A minibinder against a MarR family regulator

The target is a MarR family transcriptional regulator from Myxococcota.

Target sequence: MSAHHLTFFFDLNRAHATAIRRFDSALGSVHGIGLNDLHLLQVLDQAPGHRLRRTDLAQQLGLTASGVTWMLRPLTKRRLITSQASEDDGRVTFAVLTEPGRQLVADAVPTARRIAAELLDPQVSKEELTRAAAVIARLARD

Starting binder, 76 residues: MERIRRIVRKTGNPALIEAFEAFVRSGGEERYYAAKALWDEIAEALSQIEFEGEDIPAIEDLLDELYEVIPDYRNR

Folding the sequences together gives this model.
């Protein structure tokens, strides 16, 4: 029983690693980012005002404060994100998606969608994907 | 570093203070580990809103310095 549970997570880890390599190759060559970078940028793009506090961004991505802080640095250097102090409390800062960042998301999402379809369409039925997605979503909320 | 030390001590956060002093004293191979430890404590302190707003630009400059020291592998 516990061996089956552990095997599931080893398989999930390998599937994730394989998928990330495919996404990062395609996104990297055209847009200079990886899938995790795109996810972060898209979360900001979908947020009110295209901004979030660092802690809220980390929570939505399932990352530590340290991890999200690390990811933000190169994106800031490329001017895809900027930092802004809150008008209400100067101690609070937002990660803000810039206009170039919004354009990058718009350009990269079609590339990412194509790769996702290539990875899934030949191997997984619609019904299987729906069930698997539901399981994964429950794990992501924990 | 004297200004950063005052900012860090002002938080009253013992783990952050210890990580900062360890980084300042570090050298050689130990510097990478000390920089990573300080990075983690700063990121947590920012998350917990432990810095005064006027001090945040100095803390961001320190993060930029640490970024250049930390081996990329350990943060991914």
């Amino acid at each position: 029983m516990s061996a089956h549970h552990l095997t599931f997570f080893f398989d999930l880890n390998r599937a994730h690693a394989t998928a990330i390599r495919r996404f990062d190759s395609a996104l990297g060559s055209v847009h200079g980012i990886g899938l995790n970078d795109l996810h972060l940028l898209q979360v900001l793009d979908q947020a009110p005002g295209h901004r979030l506090r660092r802690t809220d961004l980390a929570q939505q991505l399932g990352l530590t404060a340290s991890g999200v802080t690390w990811m933000l640095r190169p994106l800031t250097k490329r001017r895809l994100i900027t930092s802004q102090a809150s008008e209400d409390d100067g101690r609070v800062t937002f990660a803000v998606l810039t206009e170039p960042g919004r354009q990058l998301v718009a350009d990269a999402v079609p590339t990412a969608r194509r790769i996702a379809a290539e990875l899934l369409d030949p191997q997984v039925s619609k019904e299987e994907l729906t069930r698997a997605a539901a399981v994964i979503a429950r794990l992501a909320r924990d | 570093m004297e200004r950063i030390r005052r900012i860090v001590r002002k938080t009253g956060n013992p783990a952050l203070i210890e990580a900062f002093e360890a980084f300042v004293r570090s050298g050689g191979e130990e510097r990478y580990y000390a920089a990573k430890a300080l990075w983690d404590e700063i990121a947590e302190a920012l998350s917990q809103i432990e810095f005064e707003g006027e001090d945040i630009p100095a803390i961001e400059d320190l993060l930029d310095e640490l970024y250049e020291v930390i081996p990329d592998y350990r943060n991914r």

All structures and effects described here are computed predictions, not measurements.

1. The W39S+A43L+S47L+E52D mutant is predicted to bind far less tightly than the reference, which is the starting binder, and has no reliable pose. In the reference, binder W39 lies against target S66, T69 and W70 and hydrogen bonds to S66. Binder A43 rests on target A65 and S66, and binder S47 hydrogen bonds to target T55. Losing the large ring or crowding the small residues could each be responsible.

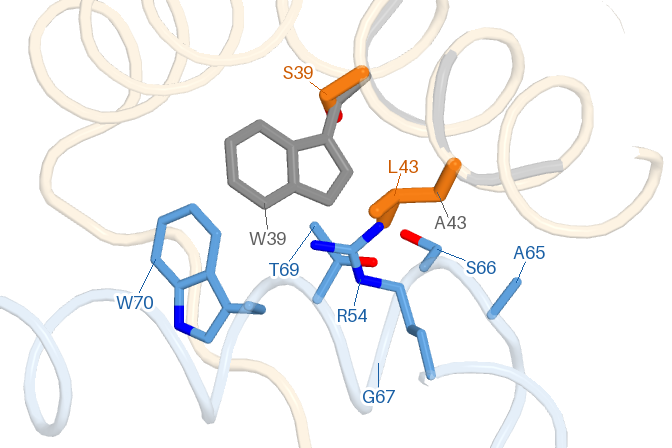
W39S and A43L laid onto the reference pose near target A65, S66, T69 and W70, with old side chains gray, new ones orange and target residues blue. Here and below, any dashes link polar atoms that lie close in one sampled model; the text goes by what most predictions agree on, which may be fewer bonds.

2. For L46K+E60R+E68Q+N75E, predicted engagement is much reduced, and the model cannot place the binder with confidence. In the reference, binder E60 forms a salt bridge with target R54, and binder L46 sits at the edge of that same arginine. Making both positive plausibly turns attraction into repulsion, though the changes at binder E68, near target K77, and binder N75, on target W70, may contribute.

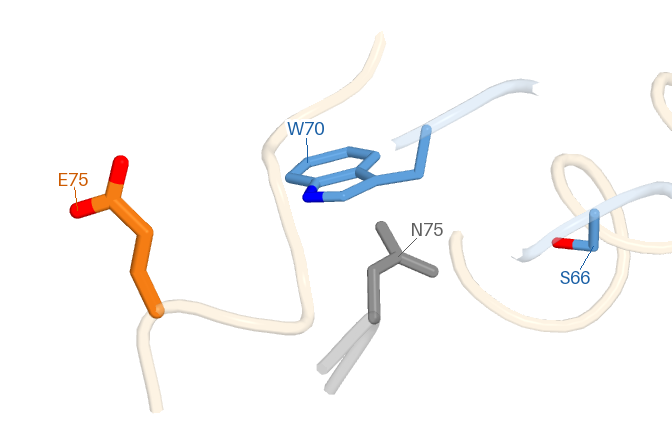
N75E laid onto the reference pose, with target S66 and W70.

3. Introduced alone, L63I is a large setback for predicted binding and leaves no dependable pose. Binder L63, in helix 4, only grazes target T69, so its contacts do not explain the loss. Isoleucine branches at the beta carbon and is less comfortable in a helix, so it may disturb the local packing.

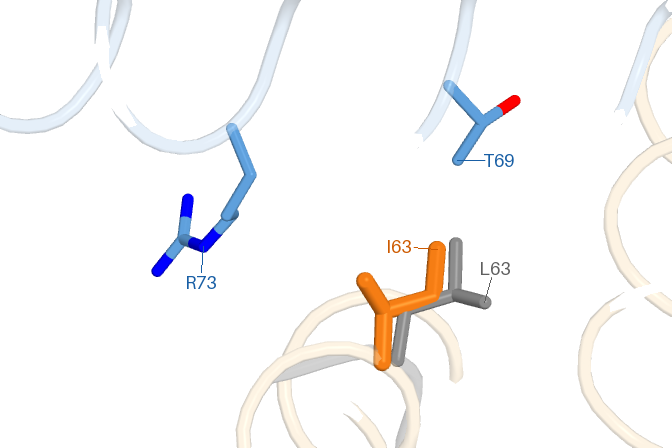
L63I beside target T69 and R73.

4. With A43L+E52P+L63F+D64E, the binder likely ranks far below the reference, again without a settled pose. Larger side chains replace binder A43, against target A65 and S66, and binder L63, near target T69. D64E lengthens the acid that pairs with target R73, and E52P constrains a binder loop. Crowding is a reasonable guess, but no single mutation can be blamed.

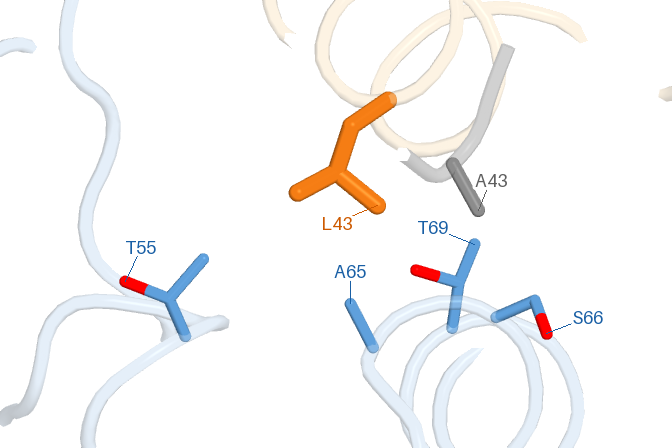
A43L near target T55, A65, S66 and T69.

5. There is reason to expect that L46F makes binding neither stronger nor weaker. The phenylalanine, in binder helix 3, packs against target R54, which leucine only brushed, while binder I56 comes away from target R91. The site seems to accept a ring without rewarding it, and we keep the starting binder.

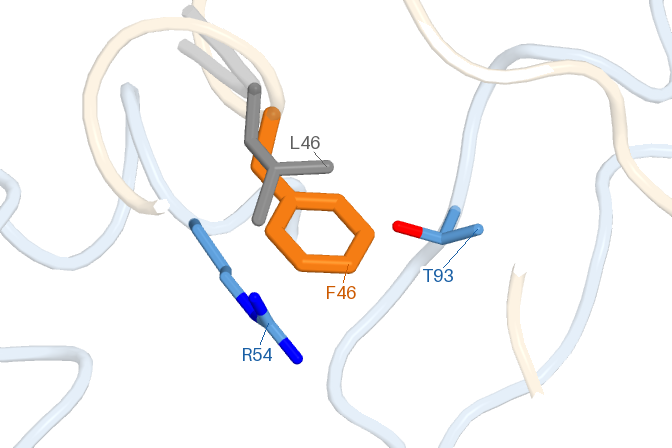
L46F with target R54 and T93.

6. The E52D mutant should bind about as avidly as the reference. Either acid in this binder loop makes only glancing contact with target R91, so side-chain length appears to matter little. Elsewhere, binder Y73 takes over from N75 against target W70, and binder I56 leaves target R91.

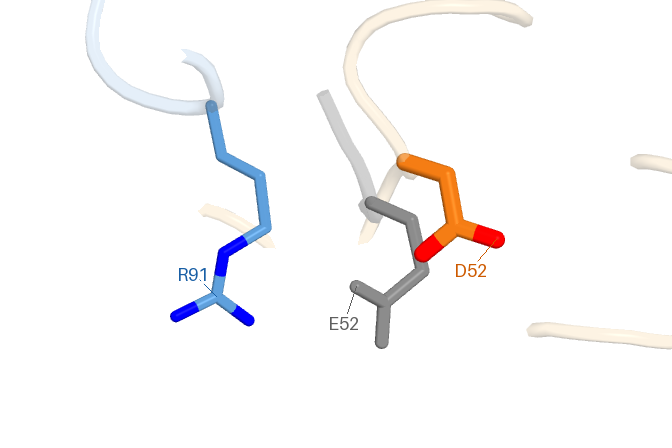
E52D beside target R91.

7. Taken alone, R76S may well bind as tightly as the reference. The binder's last residue makes no lasting contact as arginine or serine. Binder Y73 again replaces N75 on target W70, and binder W39 loses a hydrogen bond to target S66, with no evident cost.

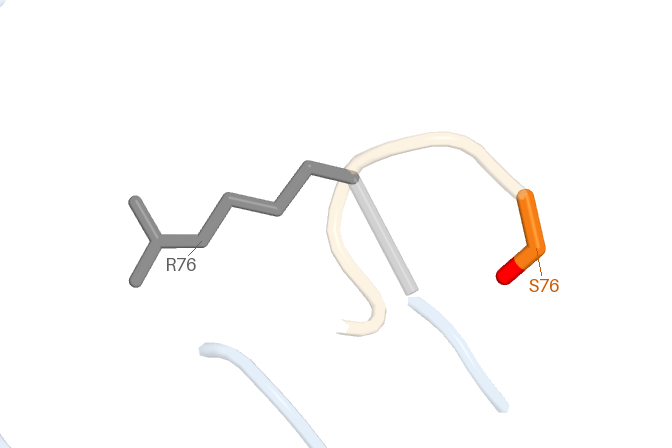
R76S with the old binder laid onto the new pose, and no target residue close enough to draw.

8. With I56M, predicted engagement is comparable to the reference. Binder I56, in helix 4, packs against target R91 and T93, whereas methionine holds no steady contact. Binder L46 settles onto target R54 and binder N75 leaves target W70. The isoleucine's packing therefore looks dispensable or easily offset.

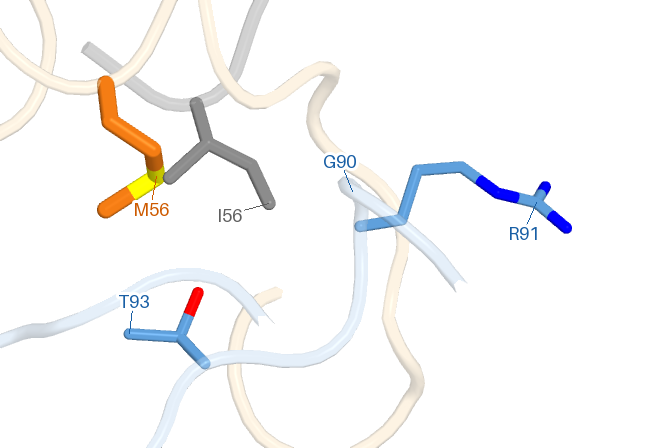
I56M near target G90, R91 and T93.

9. A43E+E52N+E68K+R76K is a major setback for predicted binding, with no trustworthy pose. A43E puts a longer, charged side chain where alanine fits against target A65 and S66, and E68K puts a positive charge near target K77. Either could be costly. Binder positions 52 and 76 had little or no contact to lose.

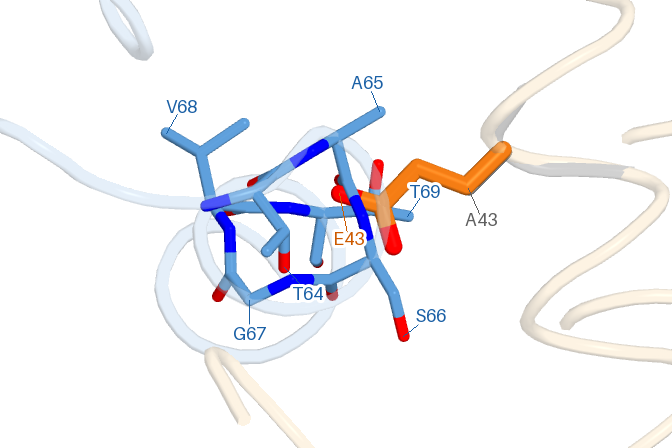
A43E laid onto the reference pose, near target A65, S66 and T69.

10. With I70M, the binder likely ranks below the reference. Both residues, in binder helix 4, pack on target W70. Binder A43, L63 and Y73 gain contacts while I56 and N75 lose theirs, which gives no clear explanation. Perhaps the more rigid isoleucine is a better seat for the target's indole ring.

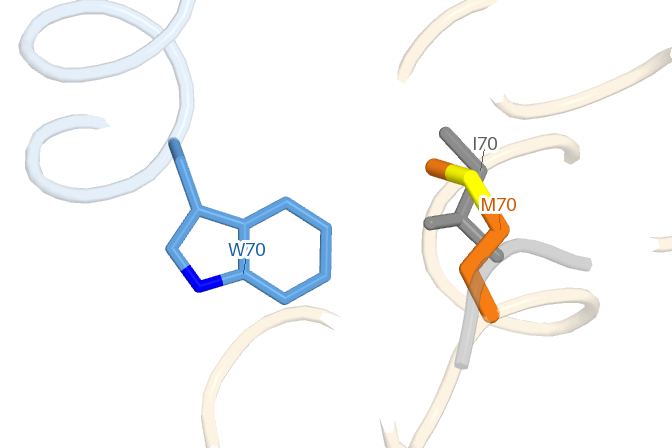
I70M against target W70.

11. We can expect I49D to make binding stronger. Binder I49, in the loop between helices 3 and 4, packs on target R91 and V92. Aspartate keeps that packing and adds a salt bridge to target R53 and a hydrogen bond to the backbone of target T93. Binder G53 also forms a backbone hydrogen bond with target G90, and binder A43 and L46 pack on target T69 and R54, although binder I56 leaves target R91. A short polar residue seems to suit this patch of arginines and exposed backbone. This mutant becomes the reference.

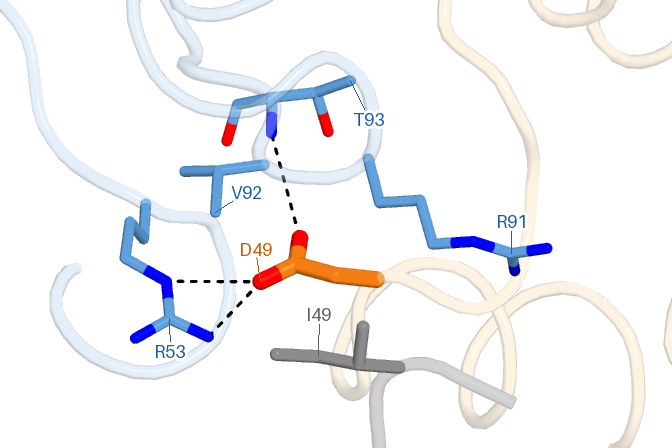
I49D among target R53, R91, V92 and T93.

12. The D49N+F51L+D72E+R74Y mutant should bind about as avidly as the new reference. Binder N49 still packs on target R91 and V92 but loses the salt bridge and backbone hydrogen bond. Binder E72 now packs on target W70, while L51 and Y74 offer little. Either the charge at 49 is not essential or the other mutations compensate. We keep D49.

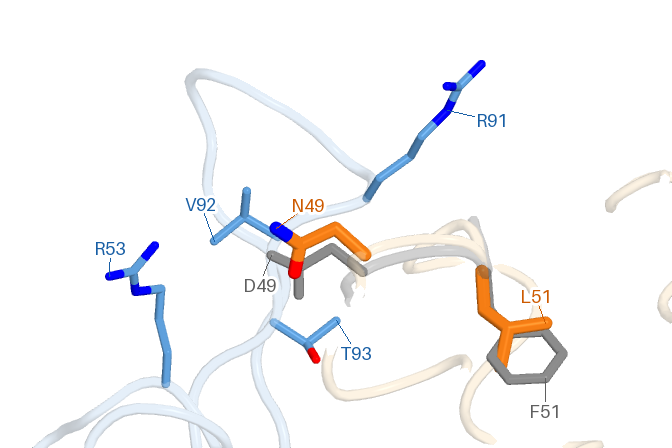
D49N and F51L near target R53, R91, V92 and T93.

13. W39F+S47D+E68D+P71T may well bind far more tightly than the reference. Binder F39 gives up tryptophan's contacts with target S66, hydrogen bonds included, but stays packed on target T69, W70 and R73. Binder D47 hydrogen bonds to target T55 and packs on A65, both of which serine was only skimming in this reference. Binder D68 finds a salt bridge to target K77, and binder T71 packs on target W70, which proline hardly reached. The gain belongs to the set, and all four mutations enter the reference.

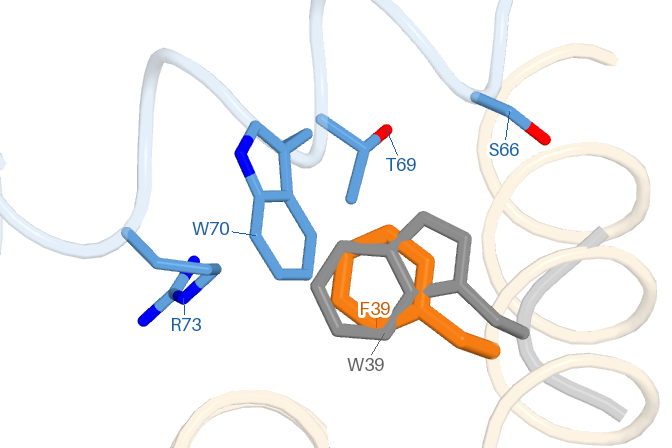
W39F against target S66, T69, W70 and R73.

14. For F23Y, predicted engagement is essentially unchanged. The position lies in binder helix 2, and neither ring makes steady contact, so the added hydroxyl has no apparent partner on the target.

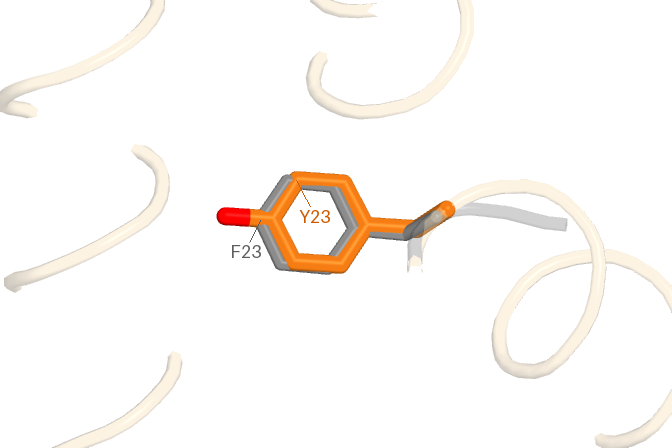
F23Y, with no target residue close enough to draw.

15. Together, F39W+L46R+L63E+I70V is a severe setback for predicted binding. Binder W39 regains its hydrogen bonds to target S66 but leaves R73. Binder R46 brings like charge up to target R54, and binder E63 largely loses leucine's packing on target T69 and R73. Binder V70 still packs on target W70, but the salt bridges from binder E60 and D68 to target R73 and K77 disappear. Repulsion and lost packing are plausible causes, though we cannot separate them.

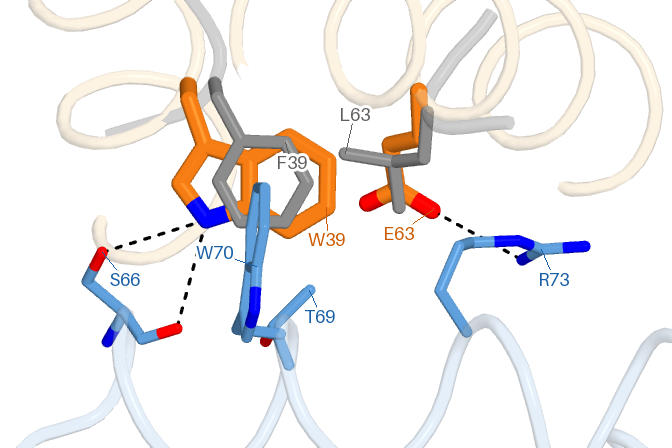
F39W and L63E near target S66, T69, W70 and R73.

16. With F39L+E44K+D47N+D68W, the binder likely ranks far below the reference. Binder L39 holds target W70 but no longer reaches T69 or R73. Binder N47 packs against target R54, T55 and A65 without hydrogen bonding, and binder K44 remains peripheral. Binder W68 loses the salt bridge to target K77, which binder D64 picks up. The smaller footprint at 39 and the lost acid at 68 are both candidates.

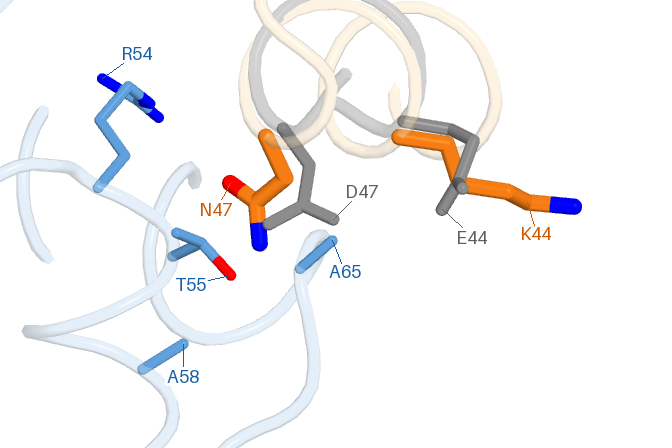
D47N and E44K near target R54, T55 and A65.

17. D47S is expected to make binding neither stronger nor weaker. Binder S47 keeps the backbone hydrogen bond to target T55, while the side-chain bond and the packing on target A65 go. This reversion suggests that the gain in mutant 13 depends mainly on its other mutations. The reference retains D47.

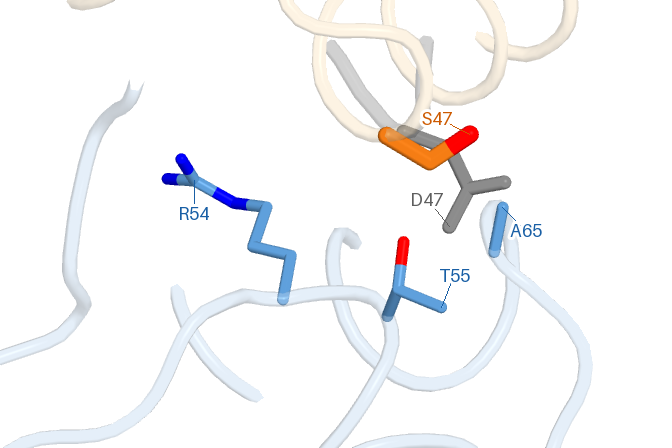
D47S with target R54, T55 and A65.

18. The Q48E+E50L+E65L+T71S mutant should bind about as avidly as the reference. Binder positions 48 and 65 make no steady contact, and 50 only skirts target R91. Binder S71, lacking threonine's methyl group, largely loses target W70, and binder D47 comes away from target T55 and A65. Neither set of contacts appears essential here.

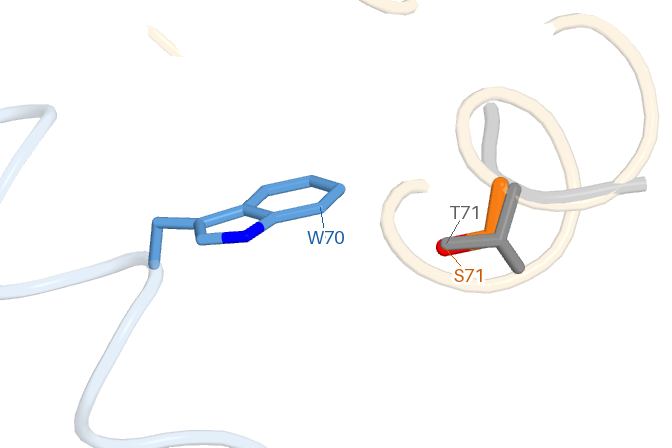
T71S beside target W70.

The best design is mutant 13, which carries W39F+S47D+I49D+E68D+P71T relative to the start. It is predicted to bind far better, with a confidently modelled interface.

Final sequence: MERIRRIVRKTGNPALIEAFEAFVRSGGEERYYAAKALFDEIAEALDQDEFEGEDIPAIEDLLDELYDVITDYRNR

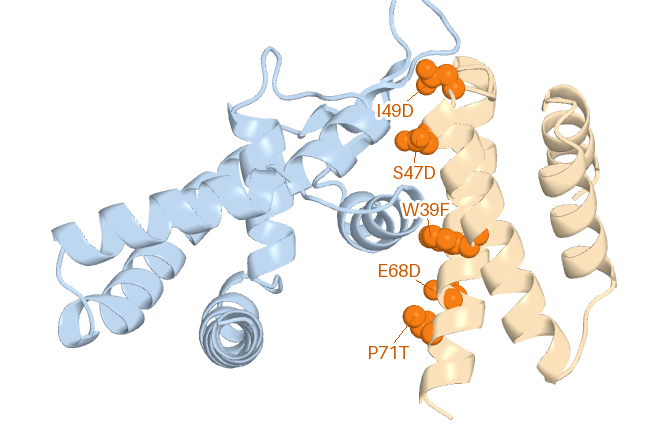
The final complex, with the target pale blue, the binder pale orange and the side chains that differ from the start as orange spheres.

The predictions favor a binder that covers target T69, W70 and R73 with nonpolar side chains from helices 3 and 4. On the binder, that means an aromatic at 39 (phenylalanine in the best design), leucine at 63, isoleucine at 70 and Y67, which was never varied. They also favor alanine at binder 43, against target A65 and S66, although larger residues were tried only in combination.

Around this patch, the predictions favor acids facing the target's basic residues. Binder D49 pairs with target R53, E52 with R91, E60 with R54 and R73, D64 with R73, and D68 with K77. Aspartate at 49 is the one gain isolated by a single mutation, though asparagine is tolerated in combination. Binder 47 accepts serine or aspartate beside target T55.

The clearest substitutions to avoid in the binder are L63I and I70M, each predicted to weaken binding on its own. Positive charge at binder 46, 60 or 68, bulk at 43 and a non-aromatic residue at 39 also look unfavorable, though that evidence comes only from combined mutations.